The starting design is an antibody Fv whose heavy-chain and light-chain loops sit against strands and neighbouring loops of a cold-shock domain (CSD) protein from Kutzneria. All structures and binding effects described here are computed predictions, not laboratory measurements.

Target sequence: MAEGTVTWWHGGKGYGFVCPDGGGPDLTVYFTQLRDGLTKLVQGDRVSYELVTTSKGPLVVNVRTAVDHERK

Starting design: VH: QVQLVESGGGVVQPGRSLRLSCAASGFTISTYPMHWVRQAPGKGLEWVAIIFNVPDDTYYADSVKGRFTISRDNSKNTLHLQMNSLRAEDTAIYYCARGILGISPYAKKYTKEVWGQGTTVTVSS VL: QSVLTQPPSVSEAPRQRVTISCSGSSSNIGSYIVNWYQQFPGKAPKLLIYYNNKRPSGVSDRFSGSKSGTSASLAISGLQSEDEAYYYCAALDDSKDRYVFGGGTKLTVL

Predicted starting complex, target first:
């Protein structure tokens, strides 16, 4: 389980990008991976996700709203 | 050493084309979103374009849509800006940049802002 | 002319506090992260404040950012002559589907 922040979301194309908390390059997120009733993301949203290694590189799956531990 | 170096600027007449290049060293350009930002003489900053890493999705400022194309040559670790149908108002210093969106509150040790030195484009008749 | 409005200039005496405003709308500041950039003449810009109010490593705690509703503010305390520069706010904008810088504010230290 990893966490990150949404960089940019294109609702018309059904995907966007997440900046991982652990660092490294932004990751692509497809709308088909949104869970718990999410239908879109918004820049600045905190999300949790899982990474699956594929022949085309890491794939982000099971994207959910992240729990806010330090922002209250 | 992470570094960006722009090139390809010059003086051209309105209606002509130029292609800017930005050579990256110290990191793999295909793994980060990359930007072009420009600044006309005596004016403020104007964001121009972004290319995301996978897919190569692109977004443009309205002032350049349909005329400019941002692209990346991964084999040469180079970012490009193809500028067609140039106008006098495109006269500016053009910067390439990485990490300027400042999105994540927690990834600051891995998301490092980098700017090039800029390359000057002058469009005049 | 930007959808993010900043005063063209502000000035204040050394060691005092100055604020620089950035006024937007629900289509930009009201919905999205605000960043601030510092630029000295002849130099590339530098990210100064990110994610509304966070400071990058190496940026003095004399600089602070805040956001309320559709407006944002950059505050600089303990003004020093080396703070003389241009300051820009920036955010995404729905109405343009793009990233937008404010018009910029020239800070003069008297």
């Amino acid at each position: 389980m990893a966490e990150g922040t949404v960089t940019w979301w294109h609702g018309g194309k059904g995907y966007g990008f997440v900046c991982p908390d652990g660092g490294g390059p932004d990751l692509t997120v497809y709308f088909t991976q949104l869970r718990d009733g999410l239908t879109k993301l918004v820049q600045g949203d905190r999300v949790s996700y899982e990474l699956v290694t594929t022949s085309k590189g890491p794939l982000v799956v099971n994207v959910r709203t992240a729990v806010d531990h330090e922002r209250k | 050493q992470v570094q960006l170096v722009e090139s390809g600027g010059g003086v051209v007449q309105p209606g002509r084309s130029l292609r800017l290049s930005c050579a990256a060293s110290g990191f793999t350009i295909s793994t980060y979103p990359m930007h072009w930002v420009r600044q006309a003489p005596g004016k403020g900053l104007e964001w121009v374009a972004i290319i995301f890493n996978v897919p190569d999705d692109t977004y443009y400022a309205d002032s350049v849509k349909g005329r400019f194309t941002i692209s990346r040559d991964n084999s040469k670790n180079t970012l490009h800006l193809q500028m067609n149908s140039l106008r006098a108002e495109d006269t500016a210093i053009y910067y390439c940049a990485r990490g300027i969106l400042g999105i994540s509150p927690y990834a600051k040790k891995y998301t490092k802002e980098v700017w090039g030195q800029g390359t000057t484009v002058t469009v005049s008749s | 002319q930007s959808v993010l409005t900043q005063p063209p200039s502000v000035s204040e005496a050394p060691r005092q506090r100055v604020t620089i405003s950035c006024s937007g709308s629900s289509s930009n500041i009201g919905s999205y992260i605000v960043n601030w950039y510092q630029q000295f003449p002849g130099k590339a810009p530098k990210l100064l404040i990110y994610y509304n109010n966070k400071r990058p490593s190496g940026v003095s705690d004399r600089f602070s950012g805040s956001k309320s509703g559709t407006s944002a503010s950059l505050a600089i305390s303990g003004l020093q002559s080396e703070d003389e520069a241009y300051y820009y706010c920036a955010a995404l904008d729905d109405s343009k589907d793009r990233y937008v810088f404010g018009g910029g504010t020239k800070l003069t230290v008297l």

Residues are numbered sequentially along each chain, not by an antibody scheme. Heavy-chain CDR-H2 lies against target Trp8, Tyr15 and Phe17 and hydrogen-bonds to Asp26 and Thr28. CDR-H3 reaches target Cys19, Asp21 and Arg46, while the light chain covers Val42, Gln43 and Gly44. Each trial is compared with the baseline, the best design so far.

The first trial combines heavy-chain Tyr59→Phe/Leu101→Lys. Both original residues pack against target Trp8, and Tyr59 also meets His10. The variant is predicted to associate far less readily than the baseline. No reliable pose emerges, so new contacts are unknown. Either the lost hydroxyl or a charge beside Trp8 could be responsible.

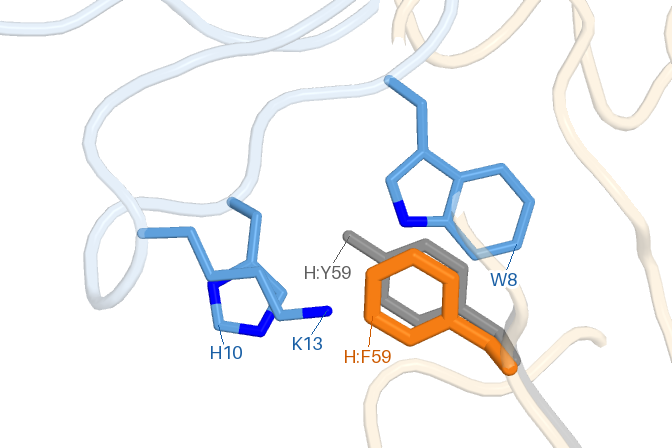
Heavy-chain Tyr59→Phe, laid onto the earlier pose near target Trp8, His10 and Lys13, with the old side chain gray, the new one orange and target residues blue. Each close-up shows one of several predicted models, with close polar atoms joined by dashes; the text counts only contacts that most of the models share.

Light-chain Lys54→Arg alters a CDR-L2 residue with no stable target contact. It registers as neutral for predicted affinity and is set aside. Arginine keeps the charge and likewise finds no lasting partner.

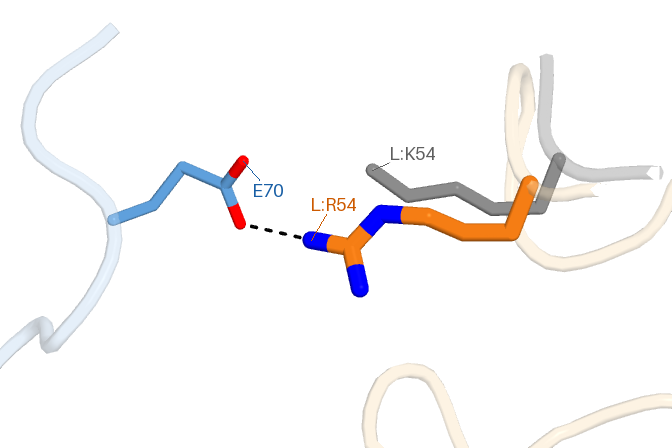
Light-chain Lys54→Arg with target Glu70.

Light-chain Tyr99→Arg replaces a CDR-L3 residue that only grazes target Trp8. Predicted affinity goes down, and the baseline stands. Arginine makes no stable contact, and although some contacts appear elsewhere, heavy-chain Pro33 and Asn53 lose target Asp26 and Ile50 loses Trp8. The tyrosine may support neighbouring heavy-chain loops.

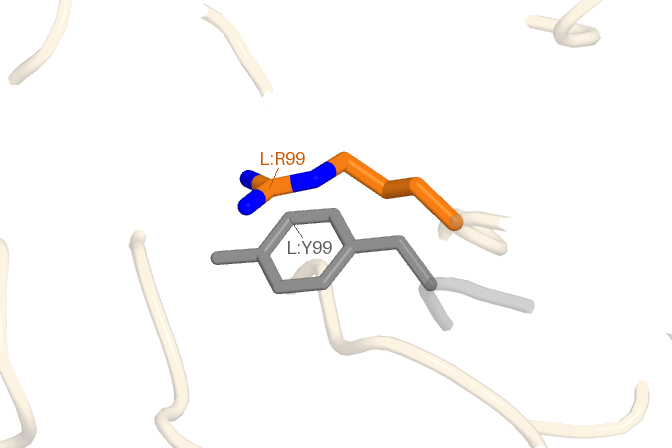
The site of light-chain Tyr99→Arg, with no target residue close enough to draw.

Heavy-chain Pro33→Phe changes a CDR-H1 residue that rests on target Asp26. With it, the binder is predicted to grip the target better, and this becomes the baseline. Phenylalanine keeps Asp26 and reaches Phe17. The added aromatic packing probably outweighs the contacts lost by heavy-chain Ile50 and Ile103.

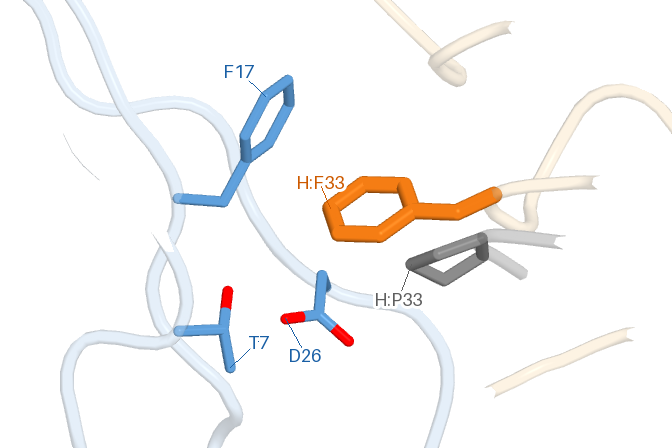
Heavy-chain Pro33→Phe with target Thr7, Phe17 and Asp26.

Light-chain Asp97→Asn removes a charge from a CDR-L3 position with no stable contact. On balance, it is a non-event for predicted binding and is not kept. Asparagine merely brushes target Trp8, which suggests that the charge matters little.

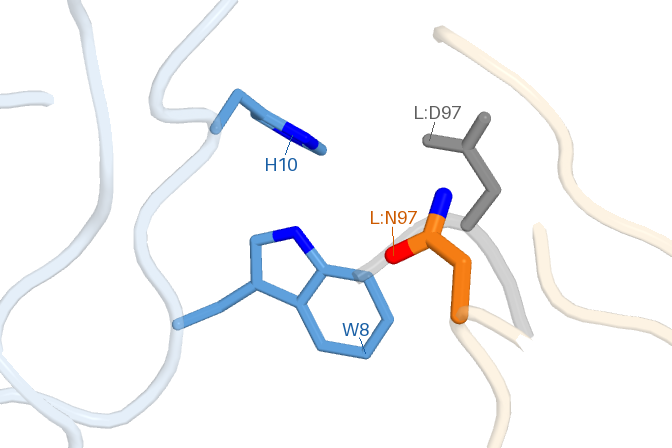
Light-chain Asp97→Asn with target Trp8 and His10.

In heavy-chain Asn53→Pro/Pro55→Gly, the original asparagine hydrogen-bonds to the backbone of target Asp26 and the original proline lies against Tyr15. Modelled association is much weaker, and the pair is dropped. Pro53 meets Phe17 but cannot donate a hydrogen bond, and Gly55 makes no stable contact. Heavy-chain Val54 loses its bond to target Thr28, and Tyr59 loses Trp8 and Lys13. Moving the proline plausibly reshapes CDR-H2.

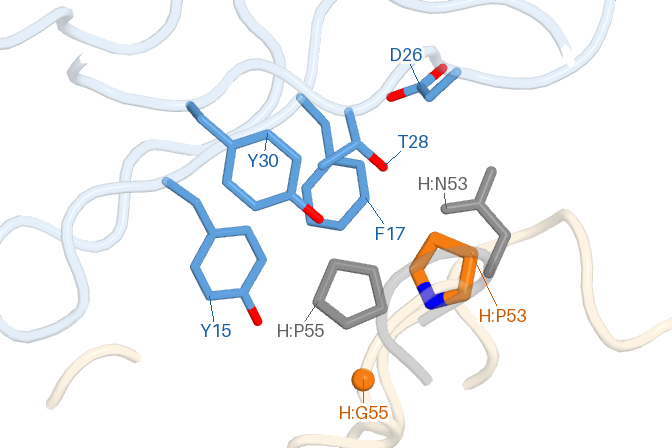
Heavy-chain Asn53→Pro/Pro55→Gly with target Tyr15, Phe17, Asp26, Thr28 and Tyr30.

Light-chain Asp97→Leu puts a hydrophobic side chain in place of the unengaged aspartate. No appreciable change in affinity is predicted, and the baseline holds. Leucine forms no lasting contact, so hydrophobicity alone seems insufficient here.

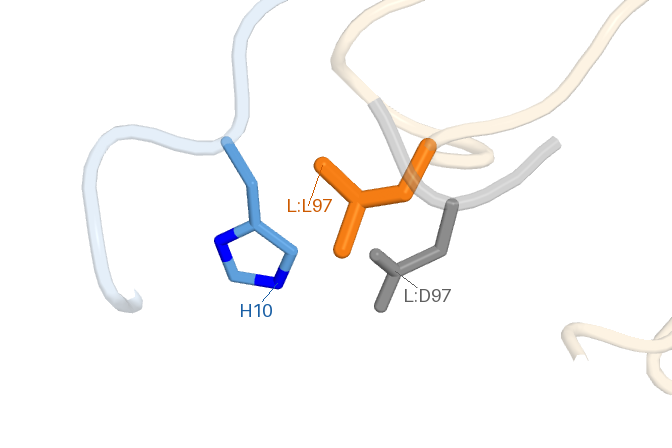
Light-chain Asp97→Leu with target His10.

The next trial is light-chain Tyr32→Leu/Lys54→Arg/Asp97→Tyr. Of the original residues, only Tyr32 engages the target, at Gln43. Predicted affinity goes up, and all three mutations are carried forward. Tyr97 packs against target Trp8 and His10, Leu32 only skims Val42 and Gln43, and Arg54 stays unengaged. Heavy-chain Lys108 also gains a backbone hydrogen bond with target Asp21. A ring at 97 may reach surface that asparagine and leucine could not cover, although this trial does not isolate it.

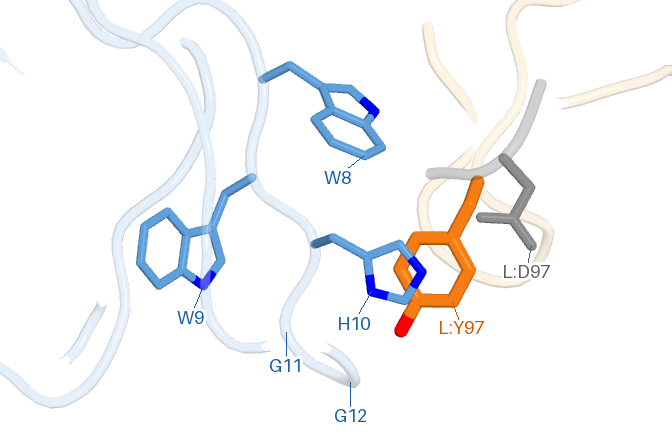
Light-chain Asp97→Tyr with target Trp8, Trp9, His10, Gly11 and Gly12.

Heavy-chain Tyr106→Leu is tried with light-chain Tyr51→Arg/Leu92→Gln. Tyr106 packs against target Arg46, Tyr51 meets Thr5 and hydrogen-bonds to the Gly44 backbone, and Leu92 touches Trp8 and Gln43. The predicted grip is far worse, and the set is discarded. Leu106 keeps Arg46, and Gln92 keeps Trp8 while bonding to Gln43. Arg51 bonds to Thr5 but leaves Gly44, and heavy-chain Ser104 loses target Thr5 and Cys19. The new bonds may displace more useful ones, though no single mutation can be blamed.

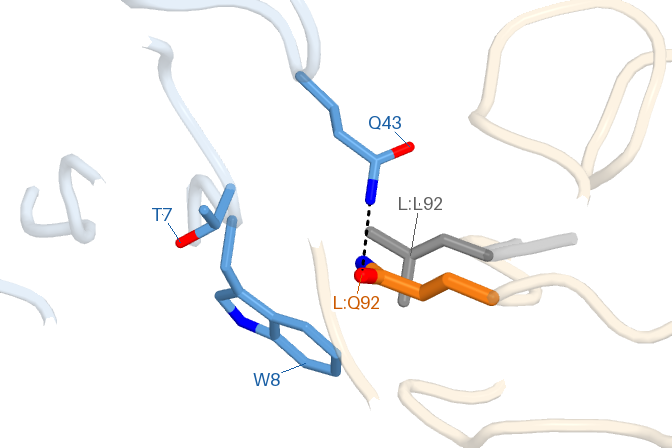
Light-chain Leu92→Gln with target Thr7, Trp8 and Gln43.

Light-chain Leu92→Ser shortens the side chain that contacts target Trp8 and Gln43. This amounts to a loss for predicted binding, and the baseline is unchanged. Serine hydrogen-bonds to Gln43 but gives up Trp8. The backbone bonds from light-chain Ile33 to target Gln43 and from heavy-chain Lys108 to Asp21 also disappear, so in this background the new bond apparently does not cover the cost.

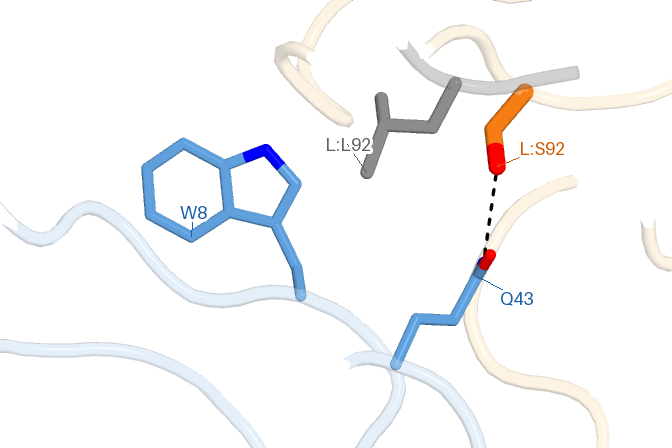
Light-chain Leu92→Ser with target Trp8 and Gln43.

Light-chain Leu32→Asn replaces a residue in marginal contact with target Val42 and Gln43. The variant is expected to associate about as readily as the baseline and is not adopted. Asparagine packs against Gln43, while light-chain Arg54 comes near the like-charged target Arg71, possibly offsetting any benefit.

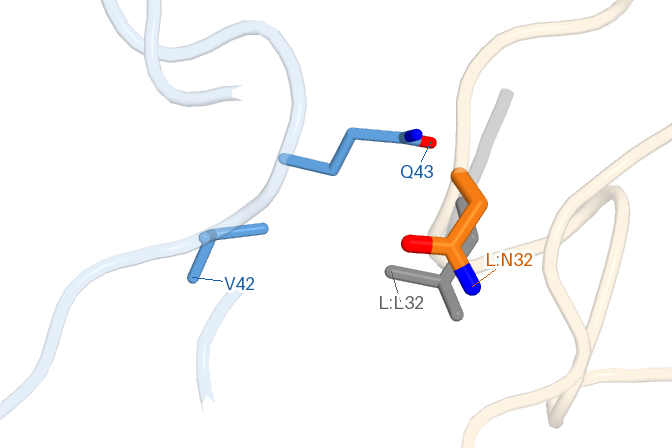
Light-chain Leu32→Asn with target Val42 and Gln43.

Light-chain Leu32→Asn/Leu92→Ser then replaces both leucines around target Gln43, including the one touching Trp8. The prediction indicates an affinity gain, and the pair enters the baseline. Asn32 packs against Gln43 and Ser92 hydrogen-bonds to it, without the losses elsewhere seen for serine alone. Two small polar residues may suit this glutamine jointly, but their own contacts match those of the single variants and do not explain the synergy.

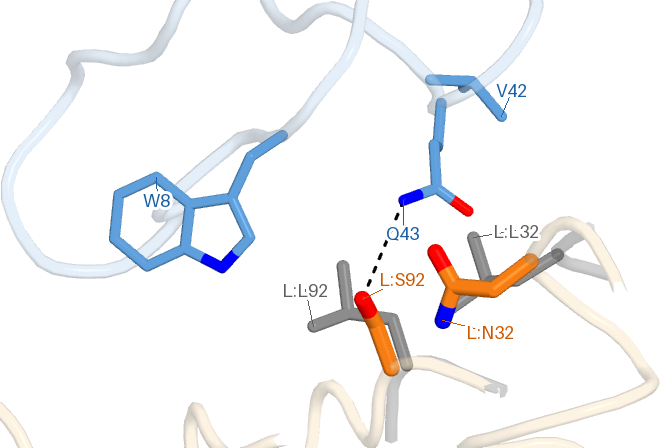
Light-chain Leu32→Asn/Leu92→Ser with target Trp8, Val42 and Gln43.

Heavy-chain Tyr59→Leu is paired with light-chain Tyr51→Met/Tyr97→Trp. Tyr59 and Tyr97 both pack against target Trp8 and His10. Tyr59 also hydrogen-bonds to Lys13 and Tyr15, and Tyr51 to the Gly44 backbone. Predicted affinity falls, and none is retained. Leu59 keeps the packing without the bonds, Met51 only grazes Thr5 and Gly44, and Trp97 exchanges Trp8 for Gly11. The missing tyrosine hydroxyls are a plausible cause.

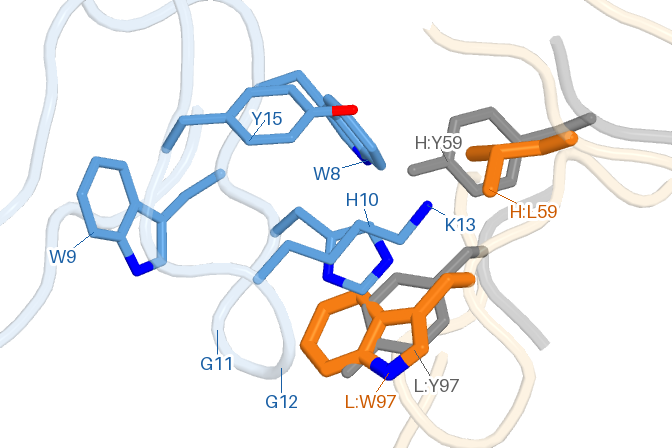
Light-chain Tyr97→Trp and heavy-chain Tyr59→Leu with target Trp8 through Lys13 and Tyr15.

Heavy-chain Phe33→Pro accompanies light-chain Ser92→Leu/Tyr97→Asn. The outgoing residues contact target Phe17 and Asp26, Gln43, and Trp8 and His10, respectively. The binder is predicted to hold the target far less well, so the baseline stays. Pro33 loses Phe17 and scarcely reaches Asp26, Leu92 trades the Gln43 bond for packing on Trp8 and Gln43, and Asn97 loses His10. The result fits a joint contribution from these positions without apportioning it.

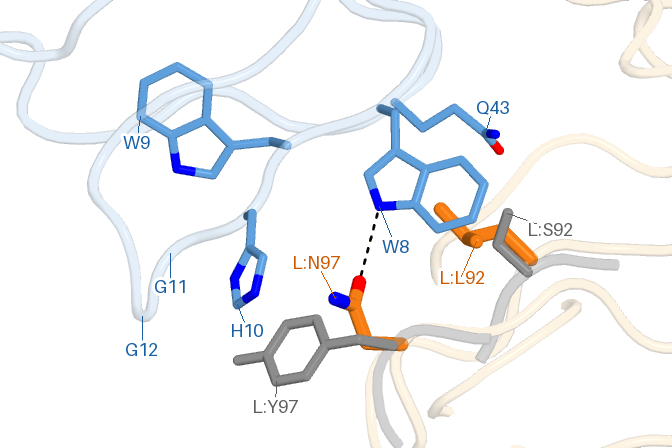
Light-chain Ser92→Leu/Tyr97→Asn with target Trp8 through Gly12 and Gln43.

Heavy-chain Tyr59→Asn changes only the residue that packs against target Trp8 and His10 and bonds to Lys13 and Tyr15. The result is a large loss for predicted binding, and the mutation is dropped. Asparagine makes just glancing contacts, despite a regained salt bridge between heavy-chain Asp57 and target Lys13. The site appears to need tyrosine's combination of ring, reach and hydroxyl, consistent with the phenylalanine and leucine variants.

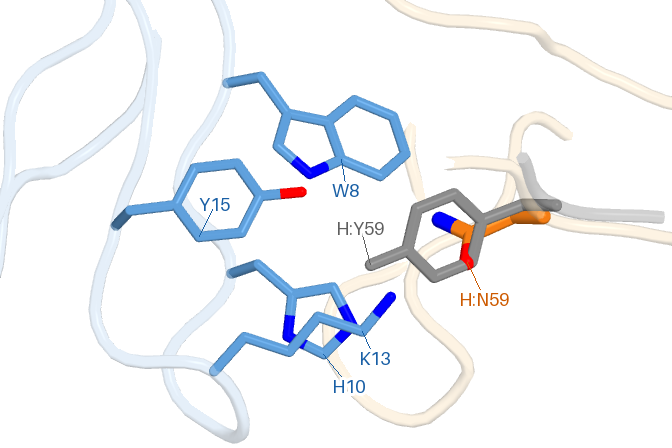
Heavy-chain Tyr59→Asn with target Trp8, His10, Lys13 and Tyr15.

In heavy-chain Val54→Ala/Tyr106→Phe/Lys108→His, Val54 and Lys108 begin with backbone bonds to target Thr28 and Asp21, and Tyr106 rests on Arg46. The variant is modelled as associating less readily and is not kept. Ala54 preserves its bond and Phe106 contacts Asp21 and Arg46, but His108 disengages, and heavy-chain Tyr59 loses its bond to target Lys13. A shift in CDR-H3 may contribute.

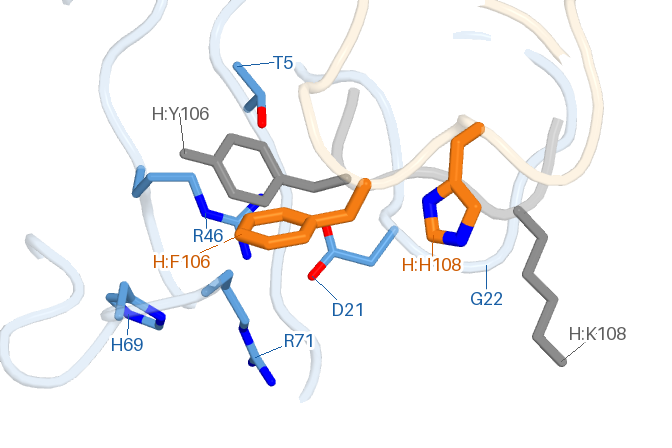
Heavy-chain Tyr106→Phe/Lys108→His with target Thr5, Asp21, Gly22, Arg46, His69 and Arg71.

Heavy-chain Pro55→Val/Gly102→Asn/Ser104→Val alters two loops. Pro55 packs against target Tyr15 and Thr28, Gly102 lightly touches Thr7, Cys19 and Asp26, and Ser104 bonds to Thr5 and meets Cys19. A large affinity loss is predicted, leaving the baseline in place. Asn102 adds bonds to Thr7 and Gln43, Val104 packs more broadly but loses the Thr5 bond, and Val55 keeps only Tyr15. Heavy-chain Val54 loses target Thr28, Tyr59 its Tyr15 bond, and Tyr106 leaves Arg46. Replacing proline and glycine may distort the loops.

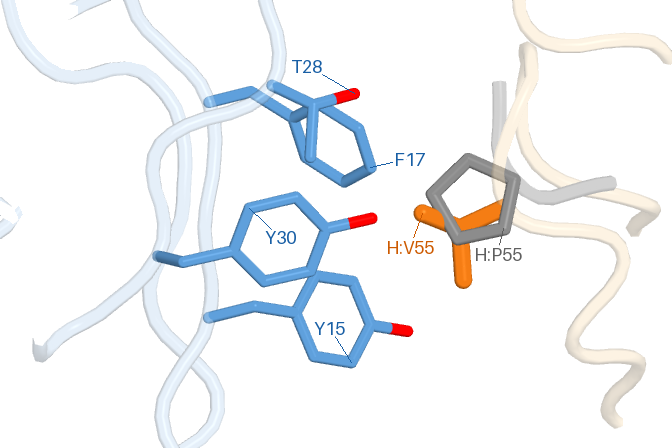
Heavy-chain Pro55→Val with target Tyr15, Phe17, Thr28 and Tyr30.

The best design carries heavy-chain Pro33→Phe and light-chain Tyr32→Asn/Lys54→Arg/Leu92→Ser/Asp97→Tyr. It is predicted to bind far better than the start, with a confidently modelled interface.

Final design: VH: QVQLVESGGGVVQPGRSLRLSCAASGFTISTYFMHWVRQAPGKGLEWVAIIFNVPDDTYYADSVKGRFTISRDNSKNTLHLQMNSLRAEDTAIYYCARGILGISPYAKKYTKEVWGQGTTVTVSS VL: QSVLTQPPSVSEAPRQRVTISCSGSSSNIGSNIVNWYQQFPGKAPKLLIYYNNRRPSGVSDRFSGSKSGTSASLAISGLQSEDEAYYYCAASDDSKYRYVFGGGTKLTVL

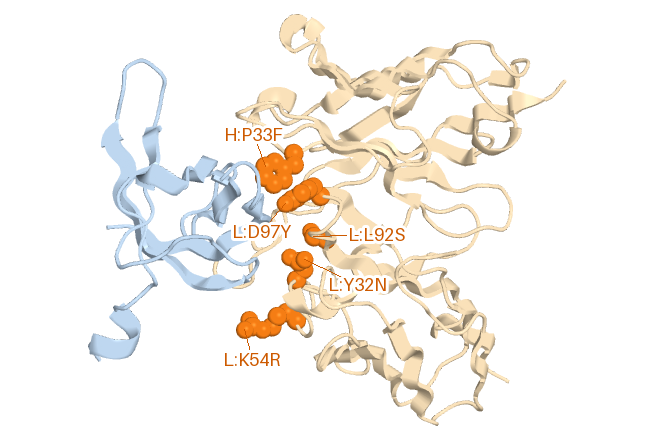
The final complex, with the target pale blue, the binder pale orange and side chains that differ from the start as orange spheres.

The predictions favor aromatic residues over the target's exposed rings: heavy-chain Phe33 on Phe17, and heavy-chain Tyr59 and probably light-chain Tyr97 on Trp8 and His10, with heavy-chain Phe52 and Leu101 also covering Trp8. At target Gln43 they favor small polar residues, light-chain Asn32 and Ser92, introduced together. The preferred design also keeps hydrogen bonds from heavy-chain Asn53, Val54, Ser104 and Lys108 to target Asp26, Thr28, Thr5 and Asp21, and from light-chain Ile33 and Tyr51 to Gln43 and Gly44. The predictions argue against shrinking heavy-chain Tyr59, against arginine at light-chain 99 and, from combined mutations only, against replacing heavy-chain Pro55 or light-chain Tyr51. New contacts tend not to help when established ones are lost around them.